# Fitting a nanobody to a Mammaliicoccus phosphatase

How do you grip a protein surface where greasy side chains lie among charged ones? Covering hydrocarbon pays, but stripping water from a charge is costly unless a partner takes its place. That is the problem posed by our target, a Mammaliicoccus phosphatase, or possibly one domain of it. Every structure and binding effect here is computed, and none is measured.

The target: MDKVERIIKTIKAEKNRTDKHFKGIEFNIRQNEVVMIFDYDETVNNVKQDPHYIKHNKDPEWLTLEELEKIQQALHEQNIHFIERRDEFM

The starting nanobody: QVQLQESGGGLVQAGGSLRLSCAGSGRTSRILEMAWFRQAPGKEREFVSSIFIQFAYPVYRDSVKGRFTIARDNAANAVYLQMNSLKPEDTAVYYCAAKRFSSYDIYWGQGTQVTVSS

Predicted starting complex, target first:
Amino acid sequence: MDKVERIIKTIKAEKNRTDKHFKGIEFNIRQNEVVMIFDYDETVNNVKQDPHYIKHNKDPEWLTLEELEKIQQALHEQNIHFIERRDEFM
Amino acid sequence: QVQLQESGGGLVQAGGSLRLSCAGSGRTSRILEMAWFRQAPGKEREFVSSIFIQFAYPVYRDSVKGRFTIARDNAANAVYLQMNSLKPEDTAVYYCAAKRFSSYDIYWGQGTQVTVSS
């Protein structure tokens, strides 16, 4: 299974999770590098966060621009919410 | 709203070290990334380092790689910048910044002065 297919399968699985509320994907474009980040509706809203909740989120994915385009096309077809930003930190 | 407070600036001789801290308060849930910027007199503010809070993944400006280290605390409400092998060129006001998920807003601290003498 290639990288793009694996990532799409993972996103679909996270959308269907019942134990954690997946909100969508954030893509951060930094020069020639794209970081894809899974966004969740976190239940901990206090200032002191439980470190264990971070461990349960899916890890980011690093993408090429070609991979980004393929994944975004699939997300659009599945009506999965995503935000794309060009990072002004760089 | 997120409030950011920097500390740890000061005067140091070239080759020395400083550790900057930035503490976040207020609506610190859903912070995506925290960063350090710096601005020297007469120059534009420039990126120094950032960290994606959930993953503790650091990013560095090329000129500081190997000398500066960014880290977060376990509660993910504060970040640190360890600055080693300081050079006079590192003299600047250092600003902490934060971004939240689903927002283009950037929250800024007030800055802390770092002065590196020859």

Numbering is sequential along each chain and follows no antibody scheme. Each mutation is made in the reference, the best design so far.

## 1. Gln54Ser

We begin in the binder's CDR2 loop, where Gln54 grazes the target's Phe38, Glu42 and Asn57. Carrying Gln54Ser, the binder is predicted to bind better than the starting reference, so we keep it. Serine only brushes the target's Val44, but the binder's Phe52 now reaches Val35, and its Tyr104 reaches Ile83. A shorter side chain may let the surfaces settle together.

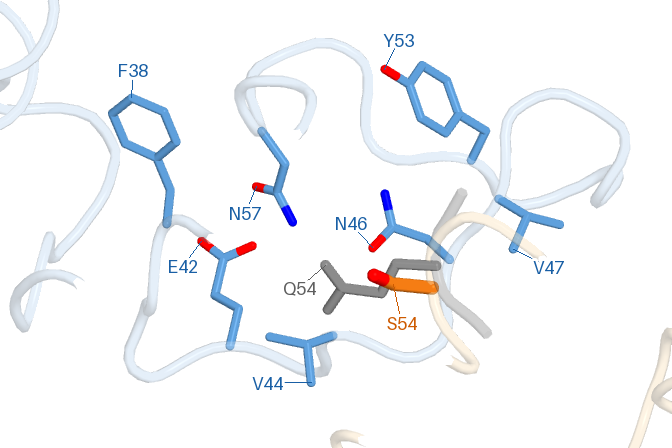
Gln54Ser near the target's Phe38, Glu42, Val44 and Asn57, with the old side chain gray, the new one orange and target residues blue. Throughout, dashed lines are the polar contacts of just the one model drawn; the discussion ignores those that don't recur across predictions.

## 2. Ser54Asp

Next, that serine beside the target's Val44 becomes aspartate. The Ser54Asp variant should bind far less tightly than the reference. No reliable bound arrangement emerges, perhaps because a carboxylate is costly to hold near valine's hydrocarbon.

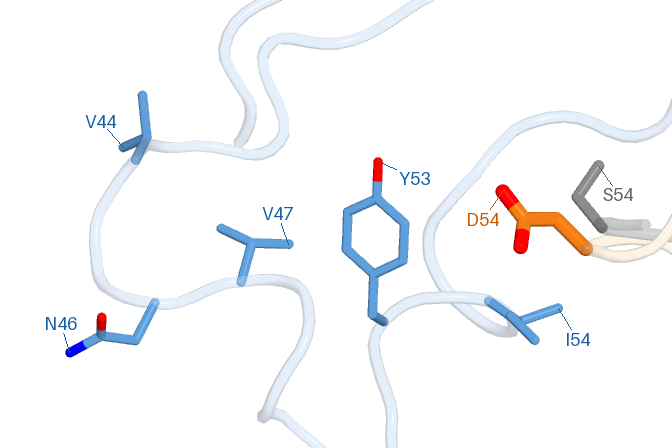
Ser54Asp with the target's Val44, Val47 and Tyr53.

## 3. Phe101His

In CDR3, Phe101 lies across the target's Glu26, Ile37 and Asp39. If the binder takes on Phe101His, its engagement will likely be severely impaired. The model cannot place it with confidence. The smaller, more polar ring probably covers Ile37 poorly.

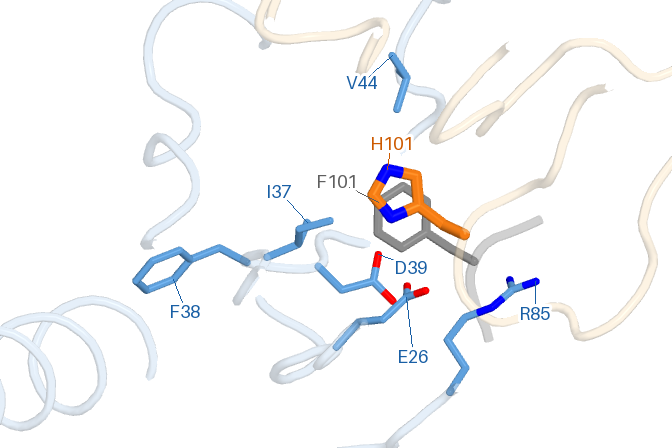
Phe101His with the target's Glu26, Ile37 and Asp39.

## 4. Arg30Ser

The binder's Arg30, in CDR1, forms a salt bridge with the target's Asp39 and a hydrogen bond to the backbone of Tyr40, despite the nearby positive Lys23. Should Arg30Ser be made, recognition is expected to deteriorate sharply. The complex becomes uncertain, presumably because serine has neither the reach nor the charge for those bonds.

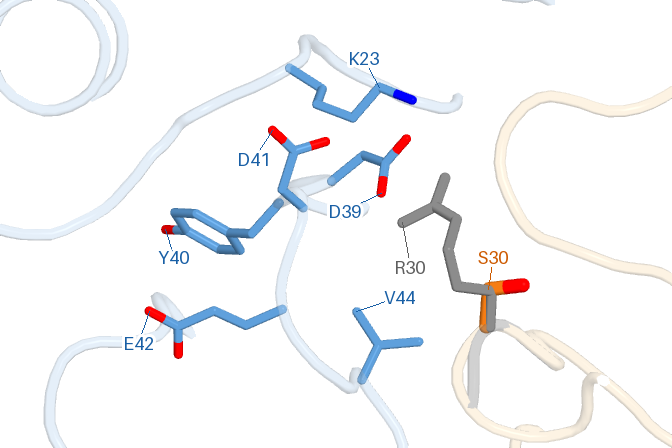
Arg30Ser laid onto the earlier pose, with the target's Lys23, Asp39 and Tyr40.

## 5. Tyr104His

Tyr104, in CDR3, rests on the target's Ile83 and hydrogen-bonds to the backbone of Glu84. If Tyr104His is introduced, predicted binding improves, and this becomes our reference. Yet histidine only skims the target's Ile83, Glu84 and Arg85, so the contacts do not explain the gain.

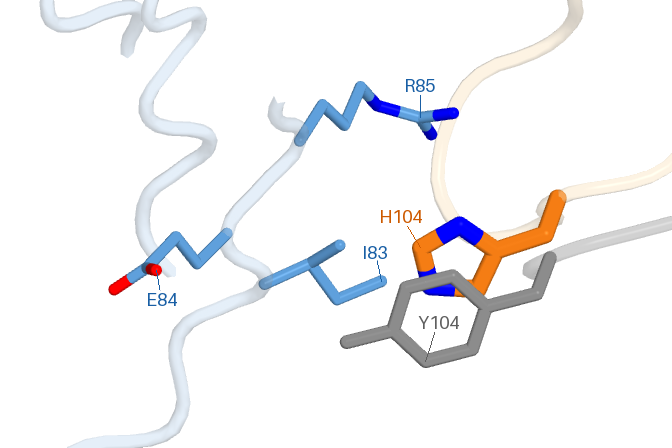
Tyr104His with the target's Ile83, Glu84 and Arg85.

## 6. Lys99Thr

Lys99, also in CDR3, leans against the target's Phe89, with its positive charge close to that of the target's Arg85. The modeled complex suggests that Lys99Thr loosens binding relative to the reference. Threonine keeps the Phe89 contact, but the binder's Tyr57 loses a hydrogen bond to the target's Glu33. Removing the repulsion is apparently not enough.

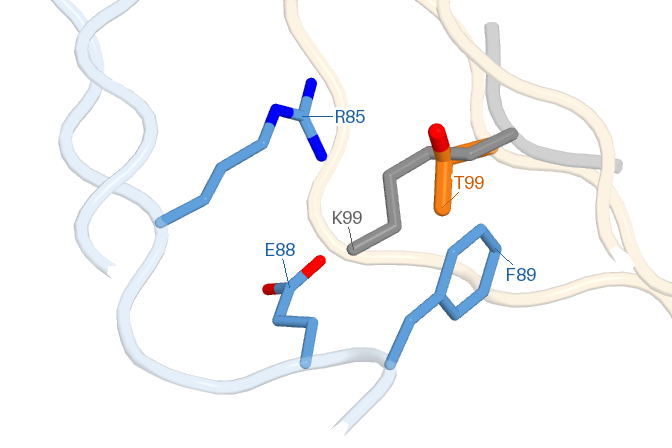
Lys99Thr with the target's Arg85, Glu88 and Phe89.

## 7. Phe55Gly

In CDR2, Phe55 nestles among the target's Val35, Ile37, Pro60 and Trp62. With Phe55Gly, the binder is predicted to be greatly impaired relative to the reference. We get no dependable complex, probably because glycine leaves this hydrophobic patch uncovered.

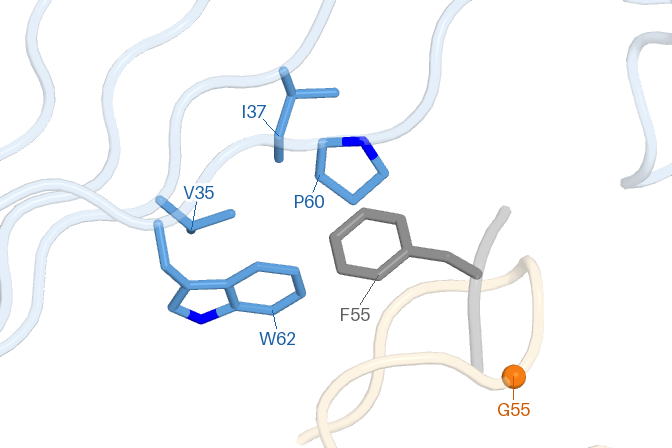
Phe55Gly laid onto the earlier pose, with the target's Val35, Ile37, Pro60 and Trp62.

## 8. Ser54Gly

In the current reference, the binder's Ser54 has no lasting contact with the target. The Ser54Gly variant should bind much less tightly. The binder shifts, bringing glycine just within reach of the target's Glu33 and Trp62. Some contacts form elsewhere, but the binder's Arg30 loses its bond to Tyr40, and its Leu32 leaves Ile37. Serine may help shape the loop, staying compact without glycine's flexibility.

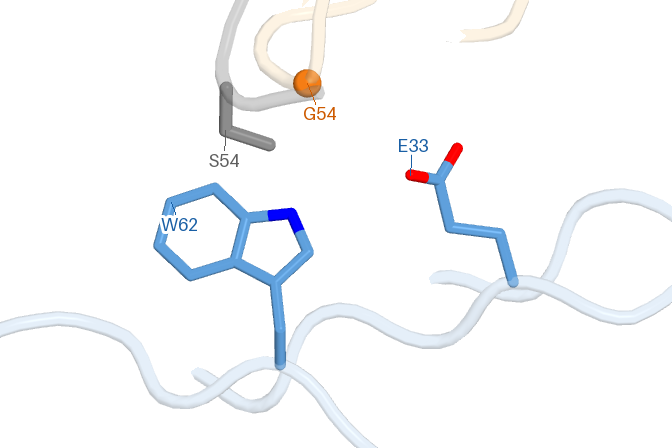
Ser54Gly with the old binder laid onto the new pose, beside the target's Glu33 and Trp62.

## 9. Lys99Asn

We return to the binder's Lys99, against the target's Phe89 and near Arg85. If the binder takes on Lys99Asn, engagement will likely be enhanced, and we carry this forward. Asparagine keeps Phe89 and hydrogen-bonds to the target's Glu88. The binder's Ile106 also meets Glu88, though its Leu32 loses Ile37. Threonine removed the charge too, so the advantage plausibly comes from the well-placed amide.

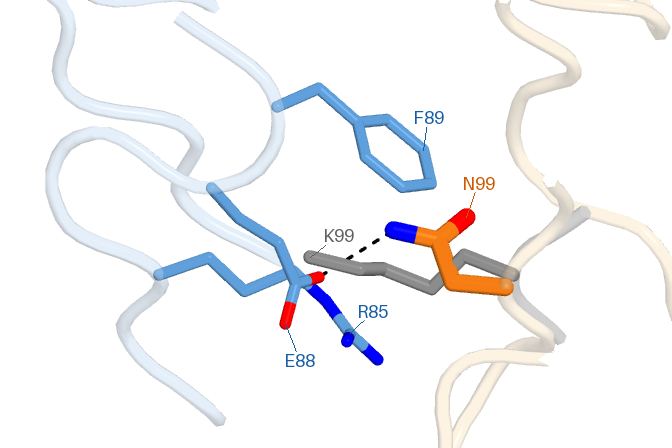
Lys99Asn with the target's Arg85, Glu88 and Phe89.

## 10. Phe55Leu

The binder's Phe55 now touches the target's Ile37, Pro60 and Trp62. Should Phe55Leu be made, predicted recognition deteriorates markedly. Leucine holds Ile37 and Pro60 but misses Trp62, and a new backbone hydrogen bond from the binder's Ile31 to the target's Asn45 does not compensate. Hydrophobicity alone seems insufficient.

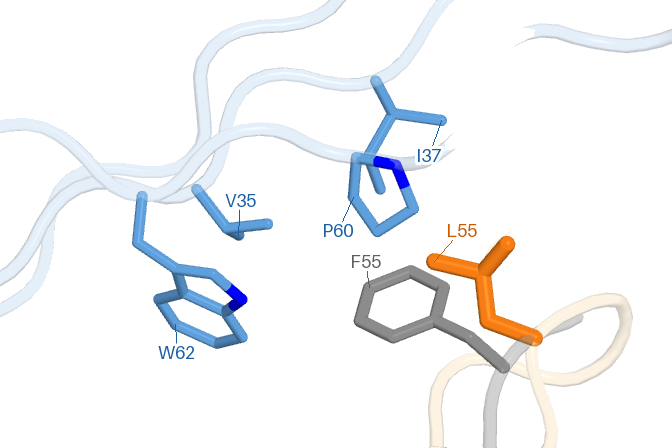
Phe55Leu with the target's Val35, Ile37, Pro60 and Trp62.

## 11. Arg30Pro

Back in CDR1, the binder's Arg30 bonds to the target's Asp39 and Tyr40. If Arg30Pro is introduced, binding is expected to weaken greatly. Proline makes no persistent contact. Like serine, it cannot supply the long, charged hydrogen-bond donor this spot seems to need.

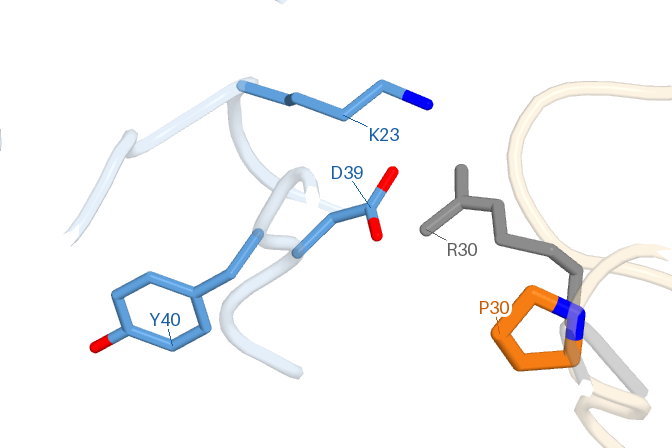
Arg30Pro with the target's Lys23, Asp39 and Tyr40.

## 12. Phe52Asp

Phe52, in CDR2, covers the target's Asn28, Arg30, Val35 and Ile37. Modeling suggests that Phe52Asp loosens binding drastically. No trustworthy arrangement appears. Although the target's arginine offers an opposite charge, losing the ring over valine and isoleucine probably matters more.

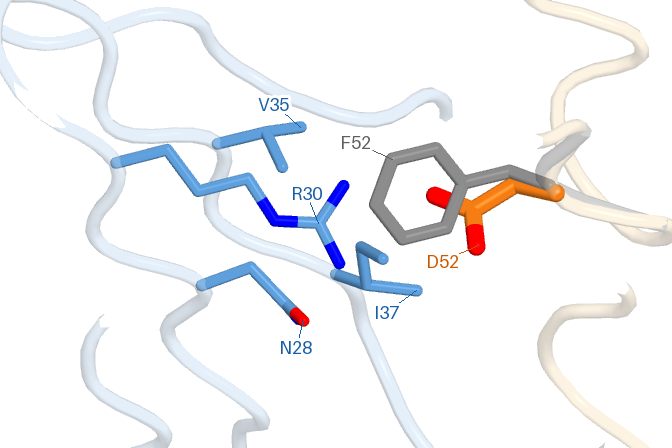
Phe52Asp laid onto the earlier pose, with the target's Asn28, Arg30, Val35 and Ile37.

## 13. Ala35Ile

The binder's Ala35, in CDR1, sits against the target's Phe89. Carrying Ala35Ile, the binder is predicted to bind far worse than the reference. Its placement becomes unreliable. The branched side chain may fill space that Phe89 needs.

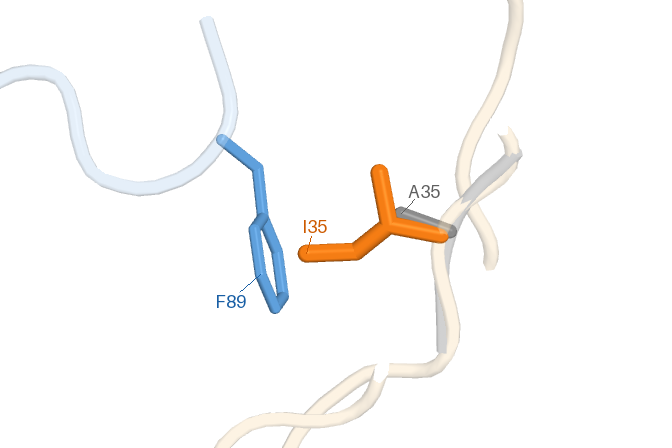
Ala35Ile laid onto the earlier pose, with the target's Phe89.

## 14. Glu33Tyr

Nearby, the binder's Glu33 forms a salt bridge with the target's Arg30 and touches Phe89. The Glu33Tyr variant should bind much more weakly than the reference. The model settles on no convincing complex. Tyrosine gives up the charge pair and may also crowd Phe89.

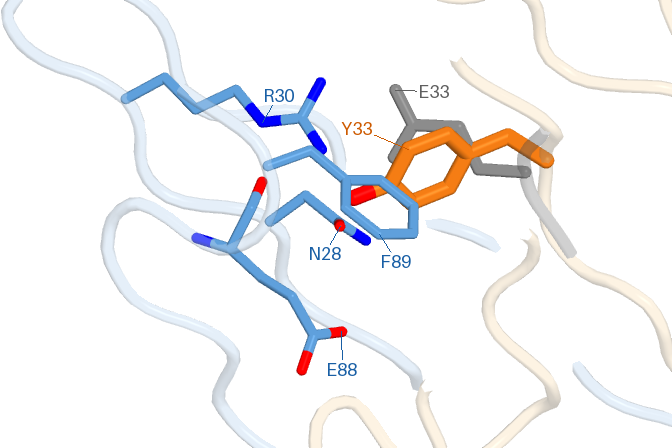
Glu33Tyr laid onto the earlier pose, with the target's Asn28, Arg30, Glu88 and Phe89.

## 15. Phe55Ile

Consider again the binder's Phe55, spanning the target's Ile37, Pro60 and Trp62. If the binder takes on Phe55Ile, engagement will likely suffer badly. Isoleucine retains only Pro60, suggesting that a branched chain cannot cover what a flat ring does.

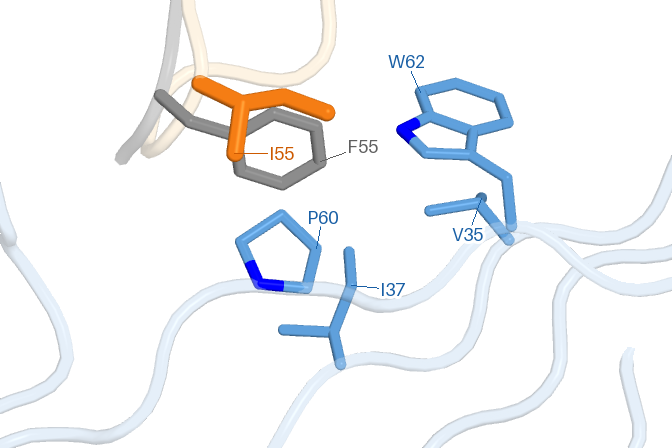
Phe55Ile with the target's Val35, Ile37, Pro60 and Trp62.

## 16. Ser103Arg

Ser103, in CDR3, hydrogen-bonds through its backbone to the target's Arg85. Should Ser103Arg be made, recognition is predicted to deteriorate steeply. The binding geometry is left unresolved. Arginine has the same backbone, so its bulk, or its charge beside Arg85, is the likely cause.

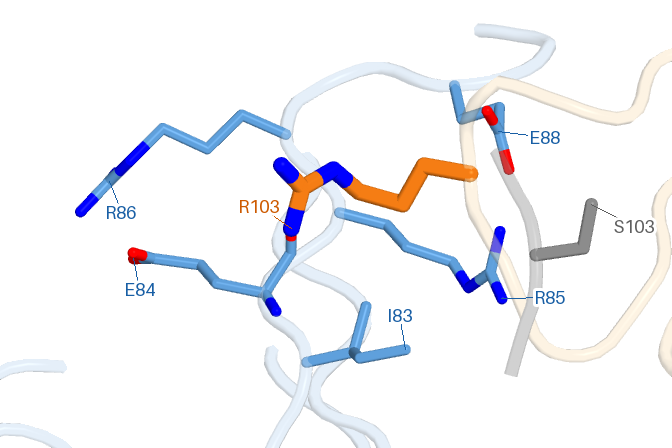
Ser103Arg laid onto the earlier pose, with the target's Glu84, Arg85, Arg86 and Glu88.

## 17. Phe55Trp

Here the binder's Phe55, against the target's Ile37, Pro60 and Trp62, becomes a larger aromatic. If Phe55Trp is introduced, computed binding weakens greatly. Tryptophan keeps Ile37 and Pro60 but loses Trp62. The binder's Leu32 trades the target's Arg85 for Ile37, and its Phe101 loses Glu26. Every replacement that yields a clear complex misses Trp62, which suggests a close fit to phenylalanine's shape.

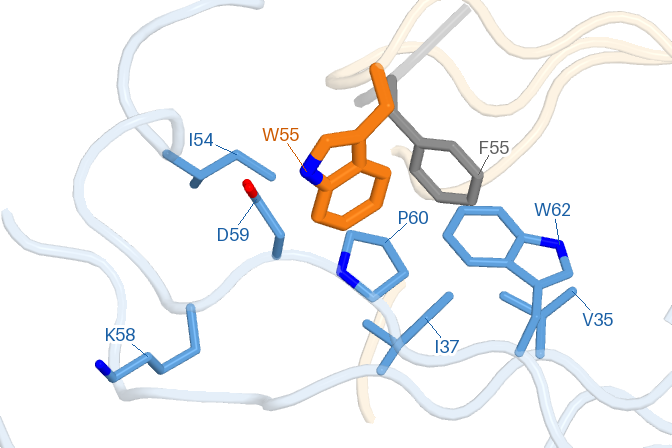
Phe55Trp with the target's Val35, Ile37, Pro60 and Trp62.

## 18. Tyr57Gln

Tyr57, in CDR2, lies against the target's Trp62. The model suggests that Tyr57Gln loosens binding severely. It finds no secure placement, perhaps because a flexible amide poorly replaces ring-to-ring contact.

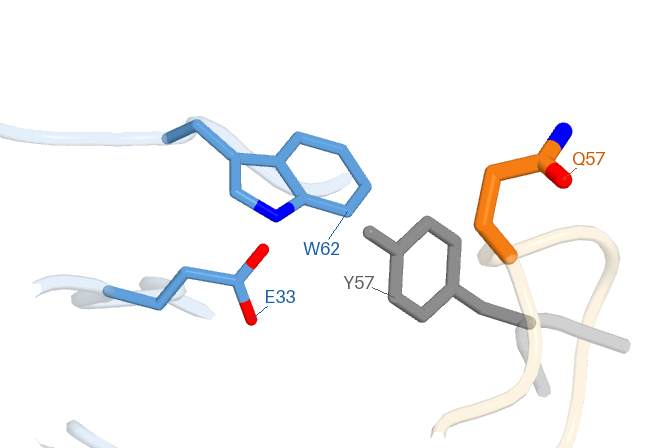
Tyr57Gln laid onto the earlier pose, with the target's Glu33 and Trp62.

## 19. Phe52Lys

Now the binder's Phe52, over the target's Asn28, Arg30, Val35 and Ile37, becomes lysine. With Phe52Lys, the binder is predicted to be strongly impaired relative to the reference. No credible complex results. Since both charges fare badly here, the lost hydrophobic ring is the likely common cause.

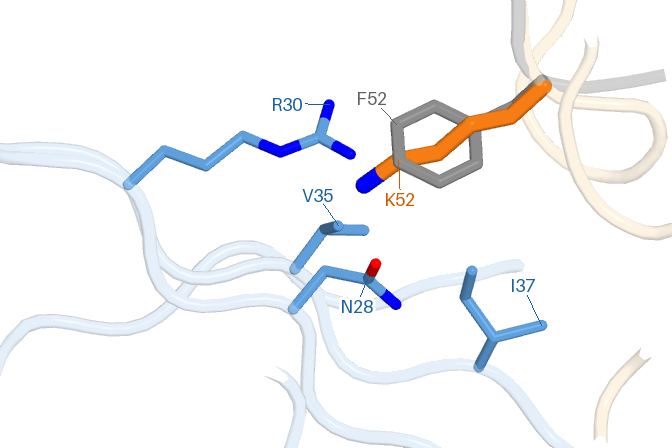
Phe52Lys laid onto the earlier pose, with the target's Asn28, Arg30, Val35 and Ile37.

## What this target wants

The best design is the ninth, carrying Gln54Ser + Lys99Asn + Tyr104His. Its modeled interface is confident, and its predicted binding is far better than at the start.

Its sequence: QVQLQESGGGLVQAGGSLRLSCAGSGRTSRILEMAWFRQAPGKEREFVSSIFISFAYPVYRDSVKGRFTIARDNAANAVYLQMNSLKPEDTAVYYCAANRFSSHDIYWGQGTQVTVSS

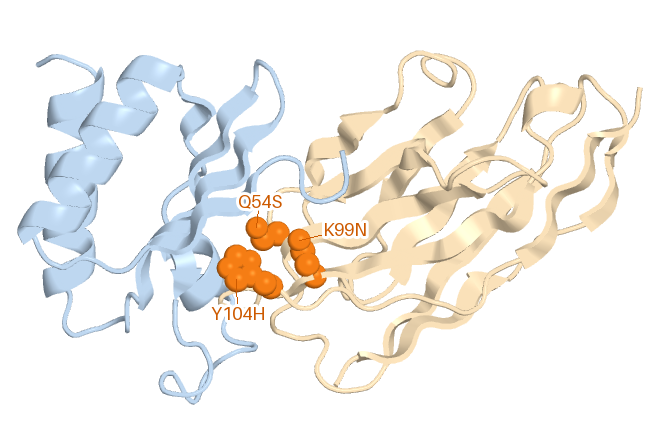
The final complex, with the target pale blue, the binder pale orange and side chains that differ from the start as orange spheres.

The predictions favor aromatic cover for the target's Val35, Ile37, Pro60 and Trp62, supplied by the binder's Phe52, Phe55, Phe101 and Tyr57. They also favor room for the target's Phe89, which is surrounded by the binder's small Ala35 and by Phe37, Phe47, Ala97 and Ile106, though those last four go untested.

Around these patches, they favor matched polar partners: binder Arg30 for target Asp39, binder Glu33 for target Arg30, and binder Asn99 for target Glu88. The CDR3 backbone adds hydrogen bonds to the target's Glu26 and Arg85. Serine is preferred at binder positions 54 and 103, and histidine at 104, for reasons that remain unclear.

In the binder, the predictions argue against charge at 52, aspartate or glycine at 54, bulk at 35 and arginine at 103. They also disfavor breaking either salt bridge or exchanging the four covering rings, even for a close chemical relative.